# Mutations in an antibody Fv modelled against NrdH-redoxin

The target, NrdH-redoxin from Thermoplasmata: MLRTDEVLSAKPLGEDGFSTGSSKVVIYTSEGCPWCARTKQYLKSKGVSFKEINVSKNPAAIQDMIRVSGQTGTPVTVIKGQAVVGFDTARLDALLG

The starting Fv: VH: QVQLVQSGAEVKKPGSSVKVSCKASGGSISNNEISWVRQAPGQGLEWMGWIFPEEGETNYAQKFQGRVIITADESSNTAYMELNSLKSEDTAVYYCAKYTFTPVKKGGGTEFEEFEIWGQGTMVTVSS VL: DIVLTQTPLSLPVSLGDQASISCRSSQSLLYSNGNTYLHWYLQKPGQSPKLLIYKVSNRQSGVPDRFSGSGSGTDFTLKISRVEAEDLGVYFCSQLDYSLIMTFGAGTKLELK

Structure prediction before any mutation:
């Protein structure tokens, strides 16, 4: 079970606007999900630390993913308590700073 | 700047195999997927498969399932595509293509641009 | 399976003409997140394809602003406002599905009259 503070709580970016590793970022993934791989690689390219929750390996996390995103597909990236559905670099950039 | 350089042209007999290499420079082969696409003479583009080297995951077009093997060697920064049981219909130019992101510093902020680079192509001729 | 249909297959032009190329998809390319992964490539004679436009309307760095992409759902258009000699070649549209499988249109050959 993913703790609520790990899913819903994201720290603001630091005052320099580039402190991406200081905010909790969670990505929900599944097996055989290439859009998940693209999203993780994008976060890595921005220097963002994240926690991965693979819902194929941890089915209990599906309820938390649905609660935060309103839908059942992966990936779901949670930043500052807000869900980004799918591969969406524009939305990721807006939330990361 | 990522660049992809492929191995040279090959002439093969029916029933044999070919292994085309795709060496990256100016960036890592491991970041994001590498796709293989072929083009028969005078024809369009046909996707063969991809690999995510960091994840170790592959996906192949149904047409090539069982005949194609896509691999990557991070130590040599090189991806490979092997096509087995060659037929005359496999005569084509074989391309590798790499997807990645490039930071663009413009307008006072950091943005990312999607970037895709293709190798020069490798002509494989399955003998007449 | 998604099919991309390009029209015309051959587009003869004079230099300085406006050119317009259509790509129609058998299914909507709109994802639930509002994105559309429809791309345009140019393959010049003897060269590999090069990405021009990604996600419908975004020019890749180094692509002149005479190229523009538009469309939504199933209908997409690439326009060249003033054709130059370096623009001649074959234009492909492509799309990425949920498995990151690339699908290509048959191509449109932009050639001199």
């Amino acid at each position: 079970m993913l703790r609520t503070d790990e899913v819903l709580s994201a720290k603001p970016l630091g005052e320099d606007g580039f402190s991406t590793g200081s905010s909790k970022v969670v990505i929900y993934t599944s097996e055989g999900c290439p859009w998940c791989a693209r999203t993780k690689q994008y976060l890595k390219s921005k220097g963002v630390s994240f926690k991965e929750i693979n819902v194929s390996k941890n089915p209990a996390a599906i309820q938390d993913m649905i609660r935060v995103s309103g839908q059942t597909g992966t990936p779901v990236t949670v930043i500052k308590g807000q869900a980004v559905v799918g591969f969406d670099t524009a939305r990721l950039d807006a939330l990361l700073g | 700047q990522v660049q992809l350089v492929q191995s040279g042209a090959e002439v093969k007999k029916p029933g044999s195999s070919v292994k085309v290499s795709c060496k990256a420079s100016g960036g890592s082969i491991s970041n994001n997927e590498i796709s293989w696409v072929r083009q028969a003479p005078g024809q369009g583009l046909e996707w063969m498969g991809w690999i995510f080297p960091e994840e170790g995951e592959t996906n192949y077009a149904q047409k090539f399932q069982g005949r194609v093997i896509i691999t990557a060697d991070e130590s040599s920064n090189t991806a490979y595509m092997e096509l087995n049981s060659l037929k005359s219909e496999d005569t084509a130019v074989y391309y590798c293509a790499k997807y990645t992101f490039t930071p663009v510093k413009k307008g006072g902020g950091t943005e990312f641009e999607e970037f895709e680079i293709w190798g020069q192509g490798t002509m494989v001729t399955v003998s007449s | 399976d998604i099919v991309l249909t390009q029209t015309p297959l051959s587009l003869p032009v004079s230099l300085g003409d406006q050119a317009s190329i259509s790509c129609r998809s058998s299914q909507s390319l709109l994802y639930s997140n509002g994105n559309t992964y429809l791309h345009w490539y140019l393959q010049k004679p003897g060269q590999s394809p090069k990405l021009l436009i990604y996600k419908v309307s975004n020019r890749q760095s180094g692509v002149p602003d005479r190229f523009s992409g538009s469309g939504s759902g199933t209908d997409f258009t690439l326009k060249i406002s003033r054709v130059e000699a370096e623009d001649l070649g074959v234009y492909f549209c492509s799309q990425l599905d949920y498995s990151l499988i690339m699908t290509f249109g048959a191509g449109t050959k932009l050639e001199l009259k």

The site ran from target loop residues G32 and C33 along a helical face spanning P34 to K46, and took in a neighbouring stretch from V85 to T89. Binder residues are labelled heavy or light and numbered sequentially along each chain; unlabelled residues belong to the target. All structures and binding effects here, however plausible, were computed and not measured. Each mutant was compared with the baseline, the best design up to that point.

## Light L100W

Light L100, in CDR-L3, packed against P34, W35 and R38. With tryptophan there, the Fv was predicted to bind far more loosely. No reliable pose emerged, probably because the indole was too bulky for a space that fitted leucine.

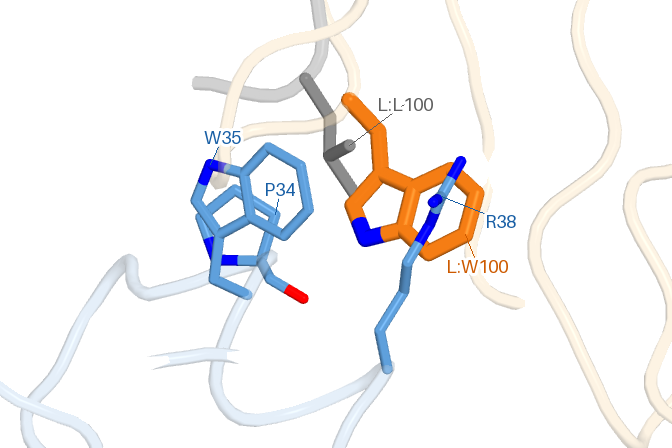
Light L100W overlaid on the baseline pose near P34, W35 and R38, with the old side chain gray, the new one orange and target residues blue. Only one of the repeated predictions is pictured each time, with dashes for its possible hydrogen bonds; some don't hold up in repeat predictions, and the text doesn't count them.

## Heavy E114D and light Y37K

Heavy E114 grazed R38 and F87, while light Y37 packed on W35 and hydrogen-bonded to the F87 backbone. After both mutations, predicted affinity was lower. The pose was uncertain; losing the tyrosine's ring and hydroxyl was a plausible cause, though the shorter acid may have contributed.

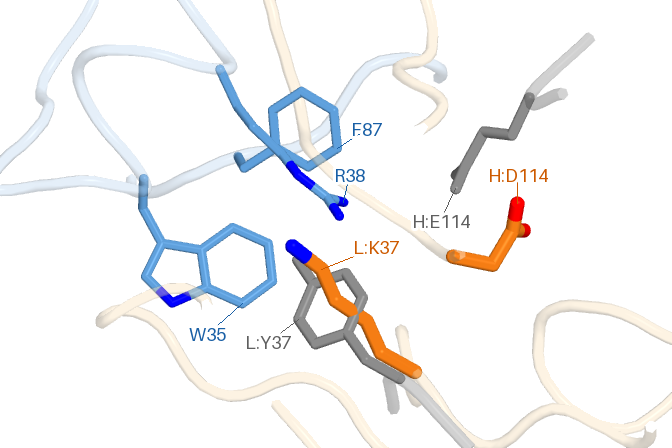
Light Y37K and heavy E114D overlaid on the baseline pose near W35, R38 and F87.

## Heavy F52Y and E55L, light Y37E and Y98N

Heavy F52 lay against P34, A37 and R38, and heavy E55 against A37. Light Y37 touched W35 and F87, and the light Y98 backbone bonded to W35. This mutant was expected to bind much less tightly than the baseline. Its placement was unresolved, but a carboxylate at light 37 seemed ill suited to aromatic neighbours.

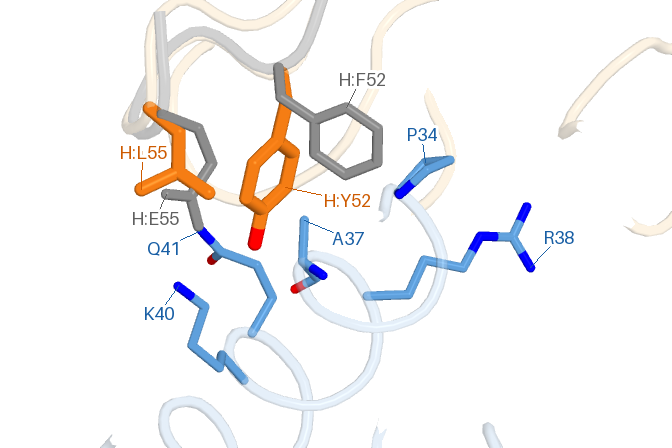
Heavy F52Y and E55L overlaid on the baseline pose near P34, A37, R38, K40 and Q41.

## Heavy E57D, Y99S and F112Y, light L100I

Heavy E57 brushed G32 and C33, heavy Y99 packed on R38, heavy F112 met Y42 and K46, and light L100 touched P34, W35 and R38. Once all four were replaced, modelled binding was far weaker. No pose was dependable. Serine probably removed cover from R38, though the similar-sized replacements could also have hurt.

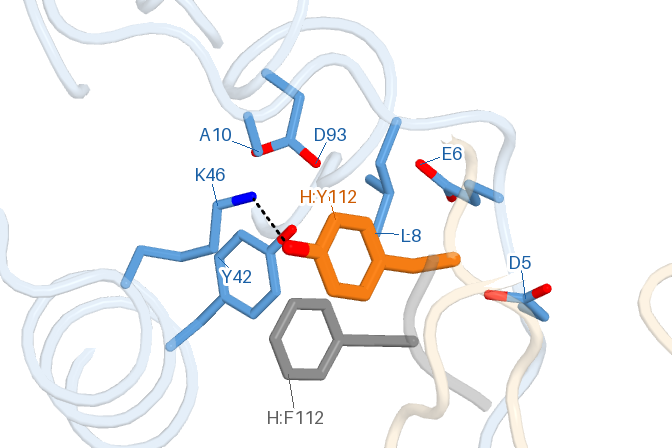
Heavy F112Y with target residues including Y42, K46 and D93.

## Heavy F112L and light N33I

Heavy F112 rested on Y42 and K46; light N33 packed on V85 and bonded to its backbone. After these mutations, computed affinity fell sharply. The complex was poorly defined, perhaps because leucine lacked the aromatic face and isoleucine's side chain could not hydrogen-bond.

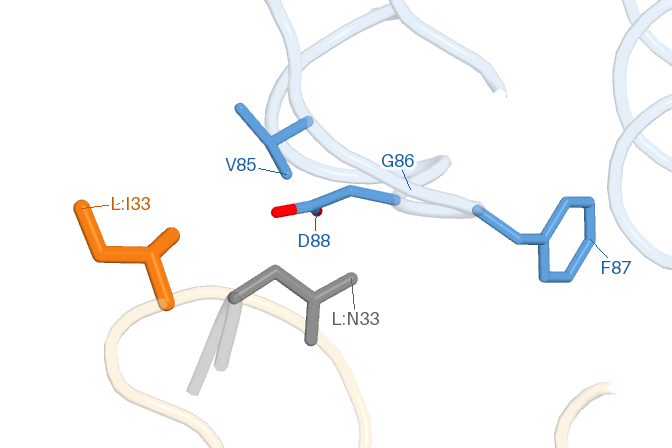
Light N33I overlaid on the baseline pose near V85, G86, F87 and D88.

## Heavy F112Q, light S32I, N35W and Y37I

Heavy F112 covered Y42 and K46. In CDR-L1, light S32 skimmed V85, light N35 and Y37 bonded to the F87 backbone, and light Y37 also met W35. The mutant was predicted to hold the target far less tightly. It had no trustworthy pose; replacing both partners of the F87 backbone may have loosened that edge.

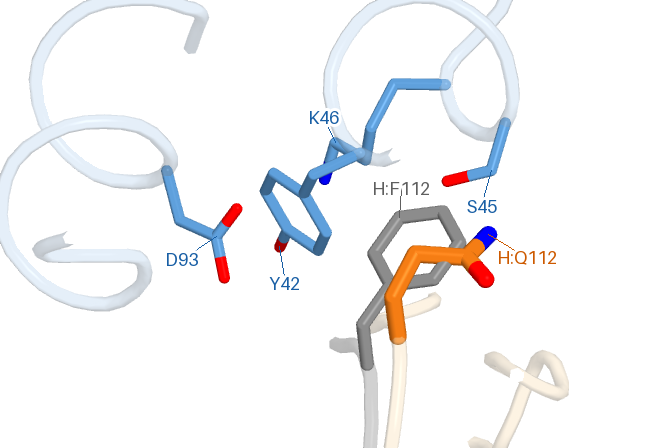
Heavy F112Q with Y42, S45, K46 and D93.

## Heavy N32R

Heavy N32, in CDR-H1, packed on Q41. With arginine in its place, modelled binding was much looser. The pose became uncertain, possibly because a long cation was crowded here or repelled by nearby R38.

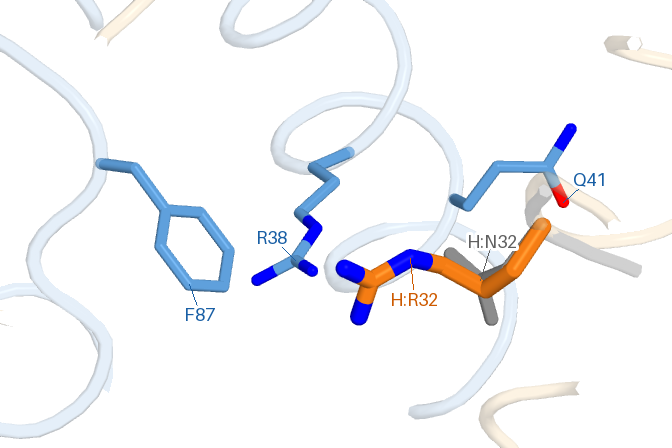
Heavy N32R overlaid on the baseline pose near R38, Q41 and F87.

## Heavy F112W, light N33D, Q60L and S99E

Heavy F112 touched Y42 and K46, and light N33 bonded to V85. Light S99 grazed P34 and W35, while light Q60 had no steady contact. After these mutations, expected affinity was lower. No pose was convincing, but the new acids may have sat poorly beside largely nonpolar surface.

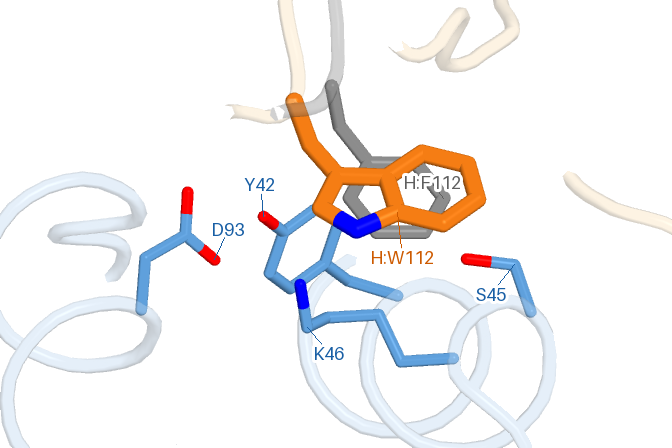
Heavy F112W with Y42, S45, K46 and D93.

## Light Y31D, N33D, Q60A and L96A

Light Y31 and L96 both packed on W35, light N33 engaged V85, and light Q60 made no lasting contact. This mutant was computed to bind far less tightly than the baseline. Its position was unsettled. Stripping packing from W35 while adding two acids to CDR-L1 was one possible explanation.

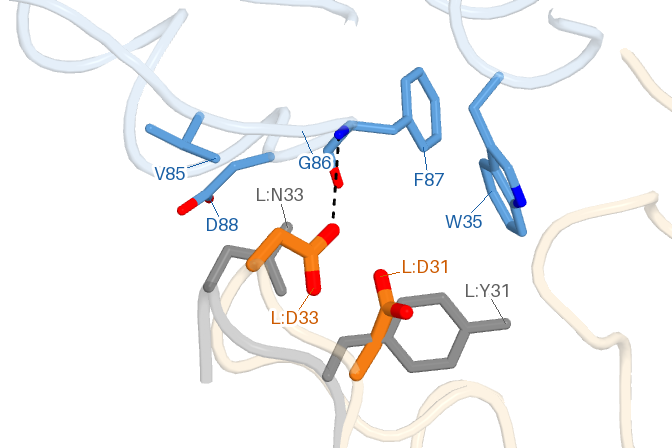
Light N33D and Y31D with W35, V85, G86, F87 and D88.

## Heavy E57M

Heavy E57, in CDR-H2, only skimmed G32 and C33. With methionine there, the Fv was predicted to bind far more tightly, and this mutant became the baseline. Heavy M57 packed on G32, C33 and P34, while heavy E114 gained a salt bridge to R38. A flexible, nonpolar side chain probably suited this uncharged patch because, unlike a carboxylate, it cost little to remove from water.

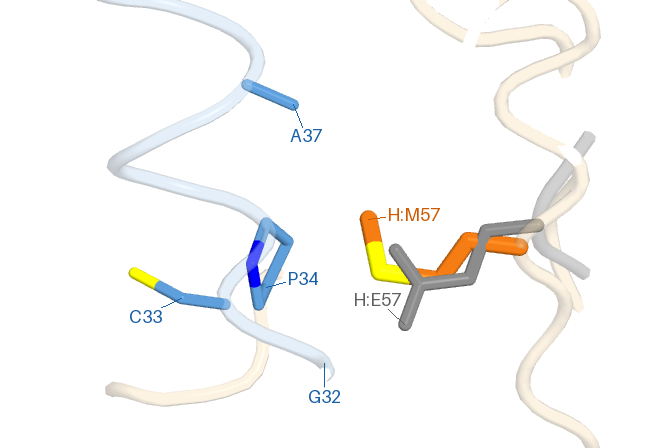
Heavy E57M with G32, C33, P34 and A37.

## Heavy E33I

Heavy E33, in CDR-H1, formed a salt bridge with R38. After the change to isoleucine, predicted affinity was much lower. No reliable pose remained, suggesting that R38, enclosed by several nonpolar binder side chains, needed this countercharge.

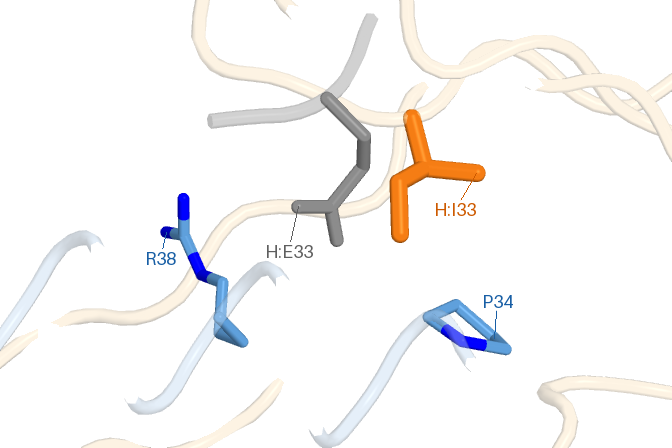
Heavy E33I with P34 and R38.

## Light I101R

Light I101, in CDR-L3, had no steady target contact. The arginine mutant was expected to bind about as tightly as the baseline and was not kept. Arginine made no lasting contact either, which probably explained the tolerance, although heavy E114 picked up packing on F87.

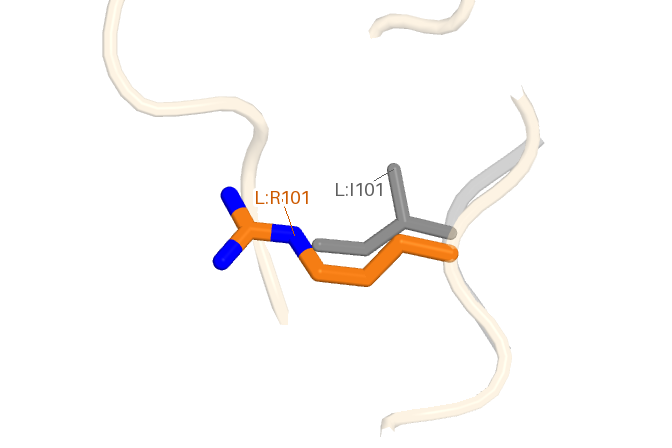
Light I101R, with no target residue close enough to draw.

## Heavy F52I and light D97S

Heavy F52 spanned P34, A37 and R38, and light D97 bonded to W35 through its backbone. With both replaced, modelled binding was far looser. Light S97 kept that bond, but heavy I52 no longer reached R38, and heavy M57 lost P34. New packing of heavy N31 on Q41 and heavy E114 on F87 did not compensate. The missing ring was the likelier cause, though it was not tested alone.

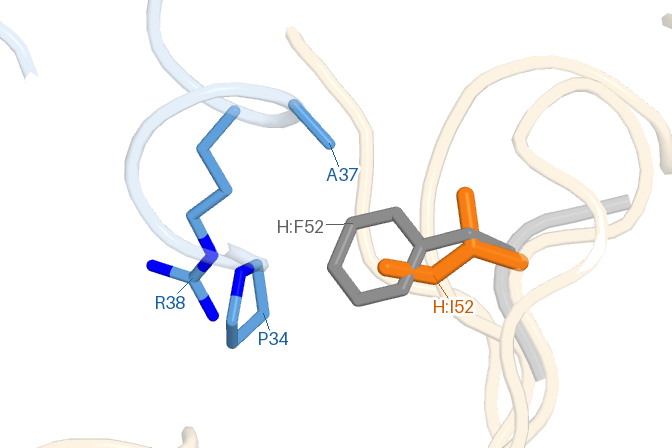
Heavy F52I with P34, A37 and R38.

## Heavy F101W and light Y37L

Heavy F101 packed on Q41, Y42 and F87; light Y37 packed on W35 and bonded to the F87 backbone. After these mutations, computed affinity dropped steeply. Heavy W101 kept the same partners, while light L37 retained W35 but lost the hydrogen bond. Also gone were the heavy E114 bridge to R38, the light N33 bond to V85 and light L96 packing on W35. Either the added bulk or the missing hydroxyl could have shifted the interface.

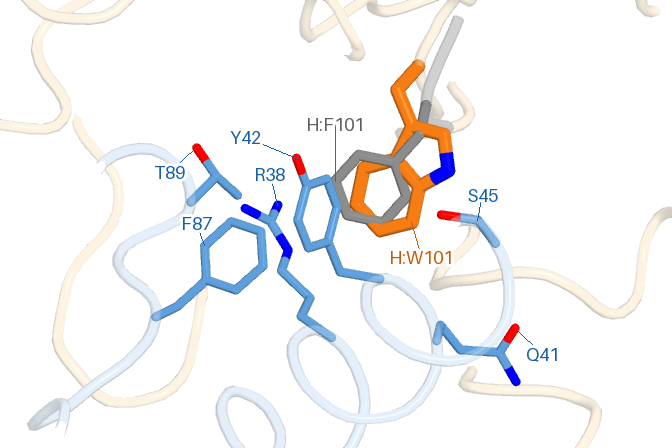
Heavy F101W with R38, Q41, Y42, S45, F87 and T89.

## Heavy N31D and T102K

Heavy N31 lightly touched Q41, and heavy T102 had no steady contact. This mutant was predicted to bind more tightly and became the baseline. Heavy D31 packed on Q41, while heavy K102 stayed clear of the target; heavy E114 gained F87 and heavy M57 lost P34. An acid may have suited this lysine- and arginine-rich helix, but the contacts did not clearly explain the gain.

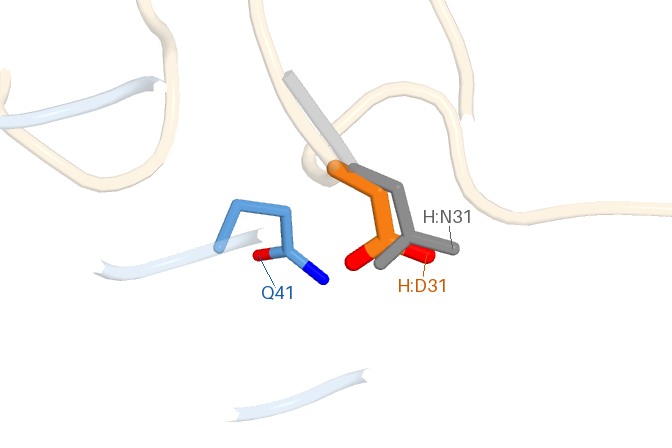
Heavy N31D with Q41.

## Heavy E33D and T100F, light N33W and L96D

Heavy E33 paired with R38, heavy T100 lacked steady contact, light N33 engaged V85, and light L96 packed on W35. Once all four were changed, modelled binding was tighter, and they were kept. Heavy D33 preserved the salt bridge, light D96 still met W35, and heavy F100 made no lasting contact. Light W33 packed across W35, V85, G86 and F87 and bonded to the F87 backbone, while light Y31 gained packing on W35 and light Y37 on F87. The indole, offering both a broad face and a hydrogen-bond donor, plausibly helped, but no mutant isolated it.

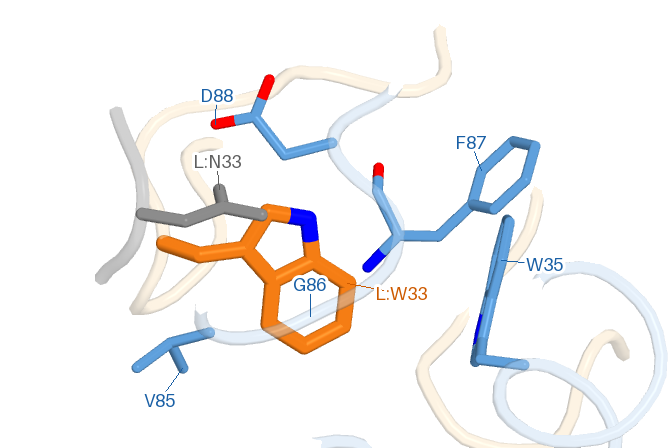
Light N33W with W35, V85, G86, F87 and D88.

## The resulting design

The best design carried heavy N31D, E33D, E57M, T100F and T102K with light N33W and L96D. Its interface was modelled with confidence, and it was predicted to bind far more tightly than the starting Fv.

Its sequence: VH: QVQLVQSGAEVKKPGSSVKVSCKASGGSISDNDISWVRQAPGQGLEWMGWIFPEEGMTNYAQKFQGRVIITADESSNTAYMELNSLKSEDTAVYYCAKYFFKPVKKGGGTEFEEFEIWGQGTMVTVSS VL: DIVLTQTPLSLPVSLGDQASISCRSSQSLLYSWGNTYLHWYLQKPGQSPKLLIYKVSNRQSGVPDRFSGSGSGTDFTLKISRVEAEDLGVYFCSQDDYSLIMTFGAGTKLELK

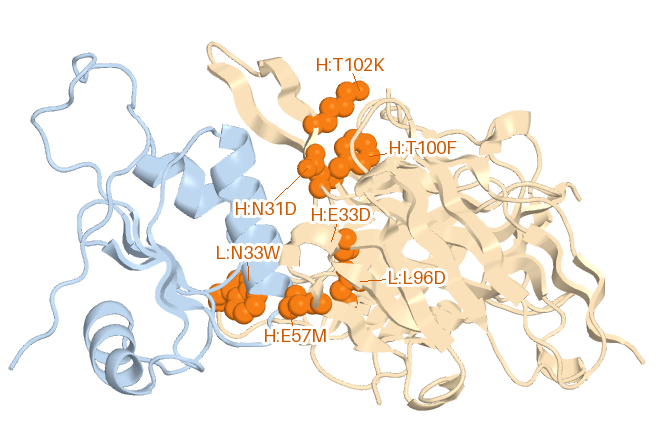
The whole final complex, with the target pale blue, the binder pale orange and side chains that differ from the start as orange spheres.

## What this target wants from a binder

The predictions favored a nonpolar side chain at heavy 57 against G32 and C33, where methionine gave the only gain traceable to one mutation. They also favored an acid at heavy 33 opposite R38, with heavy F52, heavy Y99 and light L100 packed around that arginine. Heavy E54 and E55 paired with K44 and K40 in the final model.

Around W35 and V85 to F87, the preferred design used aromatic side chains, light Y31, W33 and Y37, the last two also bonding to the F87 backbone. Heavy F101 and F112 covered Y42. Every mutant altering light Y37, heavy F52 or heavy F112 was predicted to bind more weakly, though each carried other mutations too.

The clearest things to avoid, by prediction, were tryptophan at light 100, arginine at heavy 32 and a nonpolar replacement for the acid at heavy 33.